Interviewer: What is the target?

Designer: It is the transcriptional regulatory protein DevR, also called DosR, from Atribacteria, possibly just one domain of it. Every structure and binding outcome we discuss is a computer prediction, not a measurement.

Interviewer: Here is the target sequence: MVSTTNKTIKVFLVDDNRFFLEGLAYIIATNQQLQVVGTANNGKEALKKIGEANPNVVVTDLVLPDINGIRLAKEILNKKNDVRVIVLSIYKDPEFIKAAKKVGVFAYLYKDESVDQLNRTIIEAYRSLSIQPTKKV

And here is the starting binder, a nanobody numbered sequentially along its chain: EVQLVESGGGLVQPGGSLRLSCAASGGTISTGMIGWFRQAPGKEREFVAAIDAIYGITAYADSVKGRFTISADNSKNTAYLQMNSLKPEDTAVYYCAKFRGGEPDDWGQGTLVTVSS

Here is the predicted structure of the unmutated complex.
């Protein structure tokens, strides 16, 4: 369900590199369809803030200081059925991609690619919510 | 605070190329993101491109995709903007900036690019 007026896809970003995260948030916000509704530097902070911010899409690093991003994704998806999770990582090992898919991560992207690709993937993830909710009764 | 100095601006014909440089001192370009912005006469400053010098992720405004390439050389503490297939609408003062607190904050003084037929 996509509105053609004033609708903003709510994005939450998780990465332990505060400076990278701040720059990325600014750049994502230059896309008129996307709104960064919060950021976090670790998994515990992310879980707390996501409950309040109610994002449509969460973008998380794979490696966080307290929990890996795949486990974070599992916890988010277990608690919410109206959210999608994207992993954004420097690690290209196929086993990480397989593990992310098993947990229900929507996509696994790389930090050496473009923000344009990330934004398109965020929009695709948002659109998938109106077709196939994360959990069904 | 990082200090940024832009260079490489000038007059070029449509279809031409220029390479802008953003040399940093008093801090490193590899901490967070660094970007290029531009301001045409009578217009607001707009985003052009950004890079994270450690990870390599890049971003471009739609108006420059496929024509401009941002890069970084950490050993020279310098970011670059290669501008190809230049158009008159690319005429502007180009600024580089380091991001801080979620905003571009440490700004250079700018370099003028004029694309004129």
């Amino acid at each position: 369900m996509v509105s053609t007026t004033n609708k903003t896809i709510k994005v939450f970003l998780v990465d332990d590199n505060r400076f990278f995260l701040e720059g990325l948030a600014y750049i994502i916000a230059t896309n008129q369809q996307l709104q960064v509704v919060g950021t976090a530097n670790n998994g515990k902070e992310a879980l707390k803030k996501i409950g309040e911010a109610n994002p449509n899409v969460v973008v998380t690093d794979l490696v966080l200081p307290d929990i890996n991003g795949i486990r974070l994704a599992k916890e988010i998806l277990n608690k919410k059925n109206d959210v999608r999770v994207i992993v954004l990582s420097i690690y290209k090992d196929p086993e990480f991609i397989k593990a992310a898919k098993k947990v229900g991560v929507f996509a696994y992207l790389y930090k050496d690619e473009s923000v344009d690709q990330l934004n398109r993937t965020i929009i695709e993830a948002y659109r998938s919510l109106s077709i196939q909710p994360t959990k069904k009764v | 605070e990082v200090q940024l100095v832009e260079s490489g601006g000038g007059l070029v014909q449509p279809g031409g190329s220029l390479r802008l440089s953003c040399a940093a001192s008093g801090g490193t370009i590899s901490t967070g993101m660094i970007g290029w912005f531009r301001q045409a006469p009578g217009k607001e400053r707009e985003f052009v491109a950004a890079i994270d010098a450690i990870y390599g992720i890049t971003a471009y405004a739609d108006s420059v995709k496929g024509r401009f390439t941002i890069s970084a050389d950490n050993s020279k503490n310098t970011a670059y903007l290669q501008m190809n297939s230049l158009k008159p609408e690319d005429t502007a003062v180009y600024y580089c900036a380091k991001f801080r607190g979620g905003e571009p904050d440490d700004w250079g003084q700018g370099t003028l690019v004029t694309v004129s037929s």

Where does it sit?

Designer: On a helical surface formed by the target's Phe19, Phe20, Glu22, Gly23, Leu24, Tyr26 and Ile27. Alongside lie its loop residues Asn17 and Ile90, and a stretch from Tyr110 to Asp116. The nanobody meets this site with all three CDR loops and some framework.

Interviewer: The first round is T31N. The binder's Thr31, in CDR1, rests against the target's Phe19. Is the variant predicted to bind more tightly than the start?

Designer: No, about as tightly. Asparagine only grazes Phe19, which suggests that the original contact contributes little. We keep threonine.

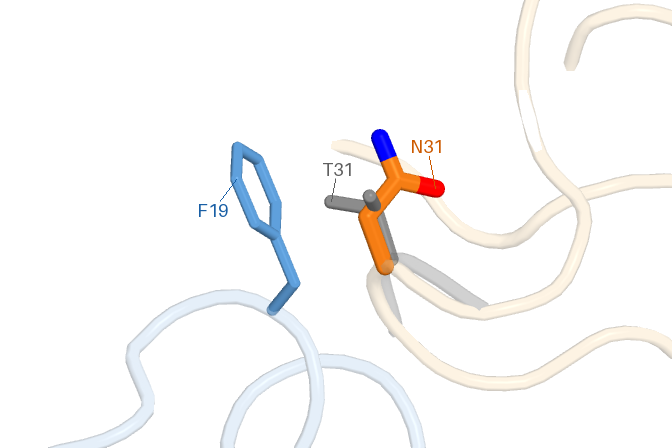
T31N near the target's Phe19, with the old side chain gray, the new one orange and target residues blue. Only one of the repeated predictions is pictured each time, with dashes for its possible hydrogen bonds; some don't hold up in repeat predictions, and the text doesn't count them.

Interviewer: Next is G101R in CDR3, where the backbone of Gly101 hydrogen-bonds to the target's Glu22. How does predicted affinity change?

Designer: It falls sharply, and the variant has no reliable pose. Arginine might seem a natural partner for glutamate, but the loop may lack room for it or need glycine's flexibility. Glycine stays.

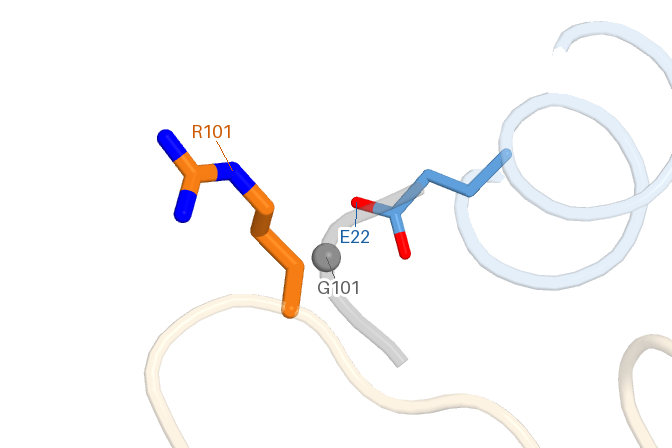
G101R near the target's Glu22, with the variant laid onto the earlier pose.

Interviewer: Tyr55 in CDR2 hydrogen-bonds to the target's Asn17 and lies against its Phe20, Ile90 and Lys111. Suppose we introduce Y55V?

Designer: Binding would probably weaken greatly. No dependable pose emerges. Valine has neither the ring's reach nor its hydroxyl, which may be why, so tyrosine remains.

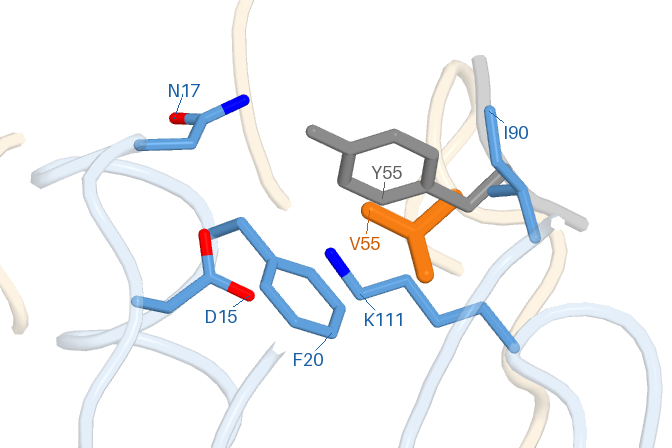
Y55V beside the target's Asn17, Phe20, Ile90 and Lys111, with the variant laid onto the earlier pose.

Interviewer: Now D52F/A53V/I57L, all in CDR2. Asp52 touches the target's Phe20, and Ala53 has no lasting contact. Ile57 touches the target's Phe20, Ser114 and Val115 and shares a backbone hydrogen bond with Lys111. Is predicted binding tighter?

Designer: Yes, far tighter, making this the best design so far. Phe52 covers the target's Phe20, Gly23 and Leu24. Leu57 keeps the earlier contacts and adds packing against Lys111 and Glu113, while Val53 makes no steady contact. Some contacts go, including Gly101's bond to Glu22. Replacing a charge with a ring on a greasy surface plausibly helps, as may leucine's fit, but this round cannot apportion the credit.

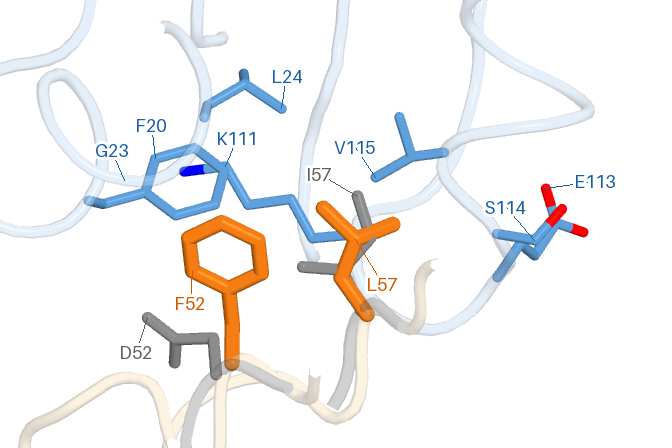
D52F and I57L among the target's Phe20, Gly23, Leu24 and Lys111, and Glu113 to Val115.

Interviewer: On that design, Thr31 only brushes the target's Phe19. What does T31N do to predicted affinity here?

Designer: It holds steady. Asparagine brushes Phe19 too, so the position seems peripheral. The substitution is not carried forward.

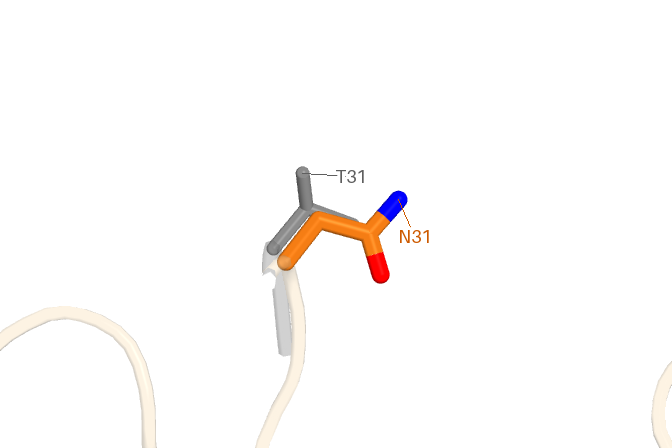
T31N, with no target residue close enough to be drawn.

Interviewer: The binder's Gly101 now just skims the target's Glu22. What would happen with G101A?

Designer: Binding would probably be much weaker, and the model settles on no convincing pose. So faint a contact doesn't explain that. Perhaps the loop, in this design, needs a shape that glycine adopts more easily. We keep glycine.

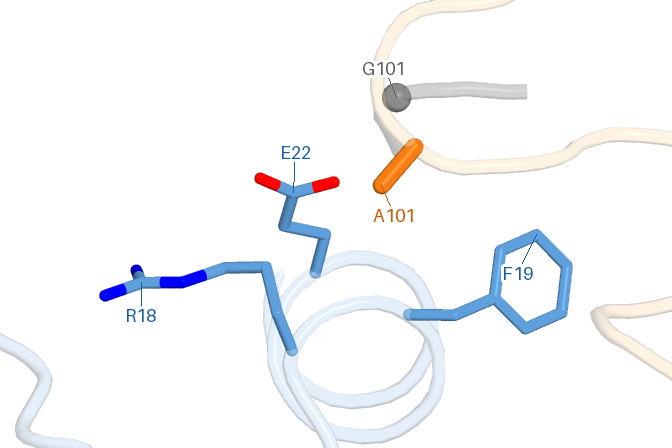
G101A near the target's Arg18, Phe19 and Glu22, with the variant laid onto the earlier pose.

Interviewer: Then Y55S. In this design Tyr55 nestles against the target's Phe20, Ile90 and Lys111. Is the variant expected to bind more tightly?

Designer: No, far less tightly. The nanobody takes a different pose, with Ser55 touching the target's Asp116 and hydrogen-bonding to it through side chain and backbone. Those bonds apparently cannot replace the ring's packing, so tyrosine stays.

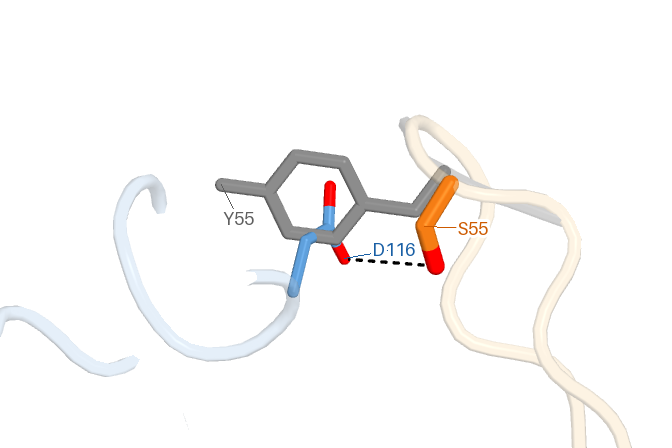
Y55S at the target's Asp116, with the old binder laid onto the new pose.

Interviewer: Pro104 in CDR3 leans on the target's Tyr26. Describe the change in predicted affinity with P104G.

Designer: It drops steeply. The pose changes, and Gly104 has no stable contact with the target. Proline offers a ring to set against an aromatic face and also stiffens the loop. Losing either could matter, and we retain it.

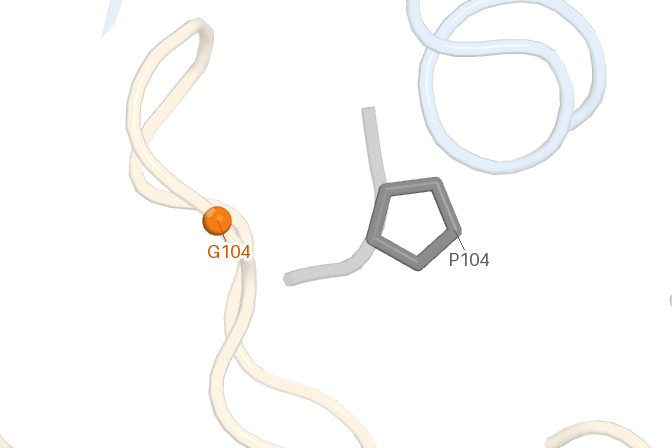
P104G, with the old binder laid onto the new pose and no target residue close enough to be drawn.

Interviewer: Suppose we make L57A. Leu57 packs against the target's Phe20, Lys111 and Glu113 to Val115, and has that backbone bond to Lys111.

Designer: Binding would likely weaken a great deal. Alanine makes only glancing contact with Lys111, Asp112 and Glu113, and the binder's neighbouring Thr58 loses its backbone bond to Glu113. Leucine seems to seat CDR2 so that the backbones can pair, and it stays.

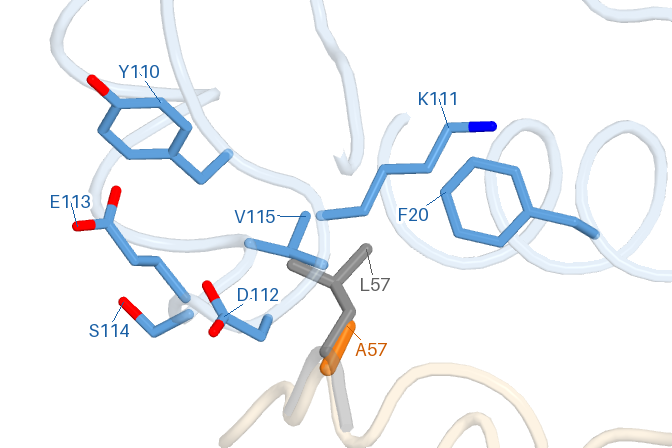
L57A beside the target's Phe20 and the stretch from Tyr110 to Val115.

Interviewer: Phe99 in CDR3 sits against the target's Tyr26. Does F99W give tighter predicted binding?

Designer: Yes, plainly tighter, and it becomes the best design so far. Trp99 has the same partner, so the contacts alone don't explain the gain. Its broader ring may cover the tyrosine more fully.

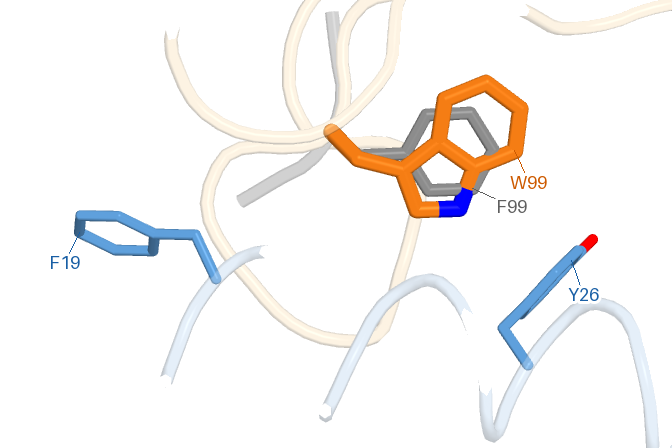
F99W near the target's Phe19 and Tyr26.

Interviewer: Next, I54E/L57I/W99F. Ile54 in CDR2 has no regular contact, Leu57 lies between the target's Phe20 and the Lys111 stretch, and Trp99 meets its Tyr26. How does predicted affinity respond?

Designer: It falls a long way. Glu54 gains a hydrogen bond to the target's Asn17, and Phe99 still meets Tyr26. But Ile57 no longer packs against Phe20, Lys111 or Glu113, and the binder's Phe52 shifts from Gly23 and Leu24 toward Phe19. Reduced packing and undoing the tryptophan gain could both contribute, while glutamate's own effect is unknown. None is kept.

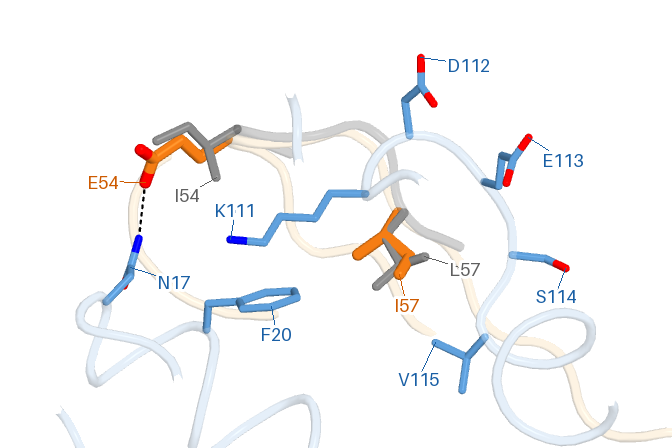
I54E and L57I near the target's Asn17, Phe20 and Lys111 to Val115.

Interviewer: What would Y55K/L57I/T58S do? Tyr55 contacts the target's Asn17, Phe20, Ile90 and Lys111, Leu57 sits as before, and Thr58 forms backbone bonds with the target's Glu113 and Val115.

Designer: Binding would probably be far weaker, with no trustworthy pose to inspect. Lysine would put a positive charge near the target's Lys111 and remove the ring, but the other substitutions could share the blame. We drop all three.

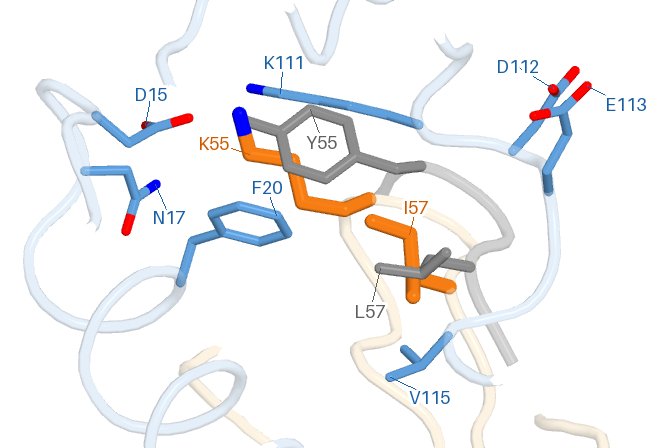
Y55K and L57I near the target's Asn17, Phe20, Lys111 and Val115.

Interviewer: Y55M changes only that tyrosine, with its bond to the target's Asn17 and packing against Phe20, Ile90 and Lys111. Is tighter binding predicted?

Designer: No, much weaker, again without a settled pose. Methionine is long and hydrophobic, but flexible and without a hydroxyl, so greasiness alone seems insufficient. Tyrosine stays.

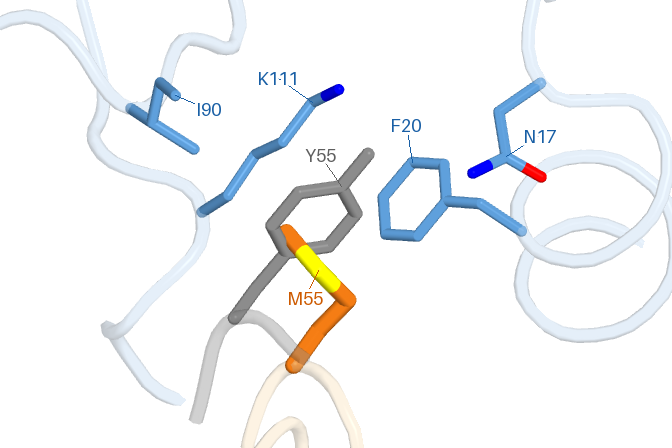
Y55M among the target's Asn17, Phe20, Ile90 and Lys111.

Interviewer: And Y55V on the best design so far, with those same tyrosine contacts? What happens to predicted affinity?

Designer: It falls clearly, though less drastically than in the starting design. Valine keeps contact with the target's Phe20, Ile90 and Lys111 but loses the Asn17 bond. The other improvements may now hold the pose together, yet tyrosine still does better and remains.

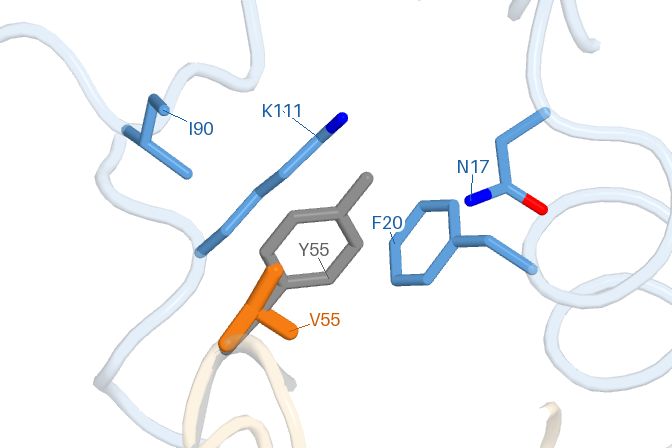
Y55V among the target's Asn17, Phe20, Ile90 and Lys111.

Interviewer: The binder's Phe52 covers the target's Phe20, Gly23 and Leu24. Suppose we introduce F52W?

Designer: Binding would probably weaken. Tryptophan keeps those partners and also reaches the target's Ile27 and Val115, while the binder's Ala59 loses Ile27. The larger ring may crowd its neighbours, so wider contact need not mean a better fit. We keep phenylalanine.

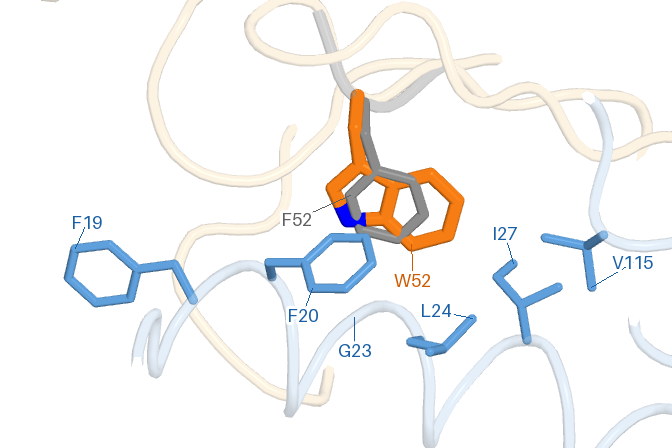
F52W against the target's Phe20, Gly23, Leu24, Ile27 and Val115.

Interviewer: Met33 in CDR1 touches the target's Gly23 and Ile27. Is M33W predicted to bind more tightly?

Designer: Yes, distinctly so, and it is now the best design so far. Trp33 spans the target's Phe20, Gly23, Leu24 and Ile27, and hydrogen-bonds to Phe20's backbone. The binder's Phe52 gives up Gly23 and Leu24 and picks up Phe19, and Ala59 loses Ile27. Because Gly23 has no side chain, it probably leaves a hollow on the helix that a broad ring can fill from this position.

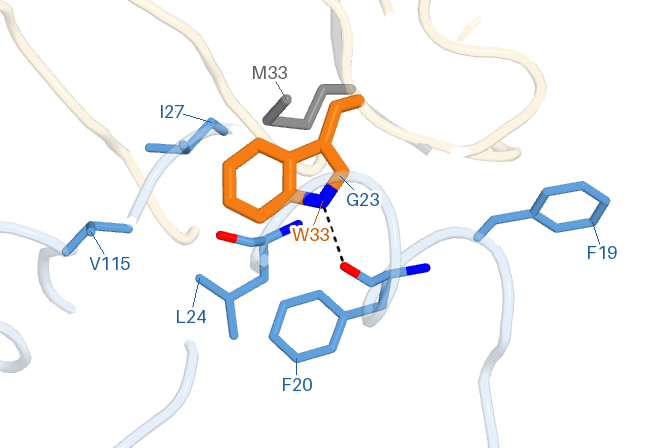
M33W against the target's Phe20, Gly23, Leu24 and Ile27.

Interviewer: In that design, the binder's Gly101 lightly touches the target's Glu22 and Gly23. Describe the predicted effect of G101A.

Designer: Predicted affinity is essentially unchanged, and alanine just grazes Glu22. The contacts don't show why the same substitution cost so much earlier. Perhaps the two new tryptophans steady the interface enough to tolerate it. With nothing gained, glycine stays.

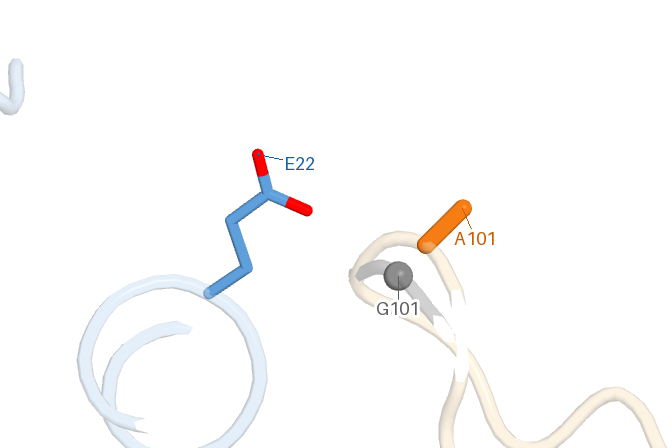
G101A beside the target's Glu22.

Interviewer: What would P104V do, given that Pro104 still rests on the target's Tyr26?

Designer: It would likely weaken binding severely. Valine makes no persistent contact, and CDR3 appears to rearrange. The binder's Gly102 loses a backbone bond to the target's Glu22 and its Glu103 leaves Tyr26, although its Arg100 gains Phe19 and Ala59 regains Ile27. Together with the glycine result, this suggests that proline shapes the loop as well as packing. It stays.

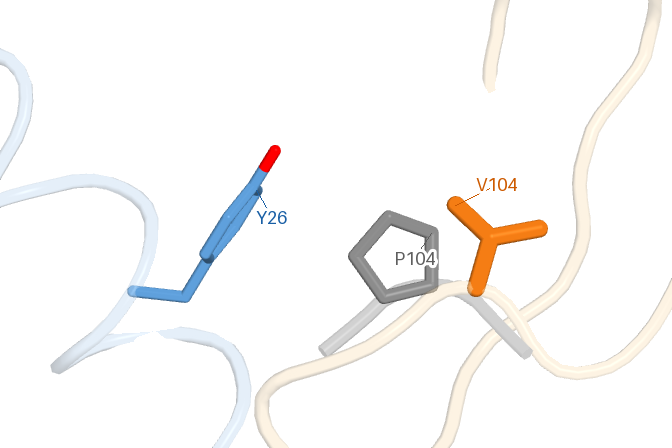
P104V near the target's Tyr26.

Interviewer: Which design comes out best overall?

Designer: The one carrying M33W/D52F/A53V/I57L/F99W. It is predicted to bind far more tightly than the start, with a confidently modelled interface. Its sequence is: EVQLVESGGGLVQPGGSLRLSCAASGGTISTGWIGWFRQAPGKEREFVAAIFVIYGLTAYADSVKGRFTISADNSKNTAYLQMNSLKPEDTAVYYCAKWRGGEPDDWGQGTLVTVSS

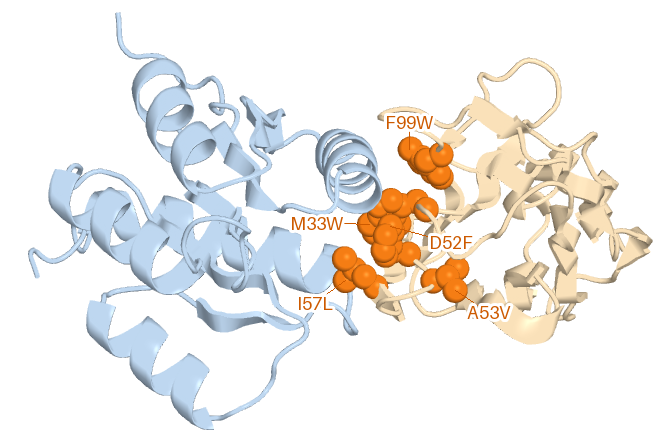
The whole final complex, with the target pale blue, the binder pale orange and side chains that differ from the start as orange spheres.

Interviewer: So what does this target want from a binder?

Designer: The predictions favor well-fitted aromatic and hydrophobic side chains across its helix. That means tryptophan at binder position 33, over the target's Gly23, and phenylalanine at 52, against Phe19 and Phe20. The target's Tyr26 suits tryptophan at 99 and proline at 104, with the framework's Phe37 alongside and Phe47 on nearby Ile27.

In CDR2 they favor Tyr55, which combines ring packing with a bond to the target's Asn17, and Leu57, which with Thr58 pairs with the target's backbone at Lys111, Glu113 and Val115. The binder's Lys65 forms a salt bridge to the target's Asp116 and its Asp62 puts a like charge nearby, but neither is tested.

They argue against replacing Tyr55 or Pro104, shrinking Leu57, or enlarging Phe52 to tryptophan. Glycine is the safest choice at 101, where arginine is costly in the starting design and alanine's effect depends on the rest of the binder. Threonine and asparagine serve about equally at 31. Extra bulk is favored only where the surface seems to have room for it.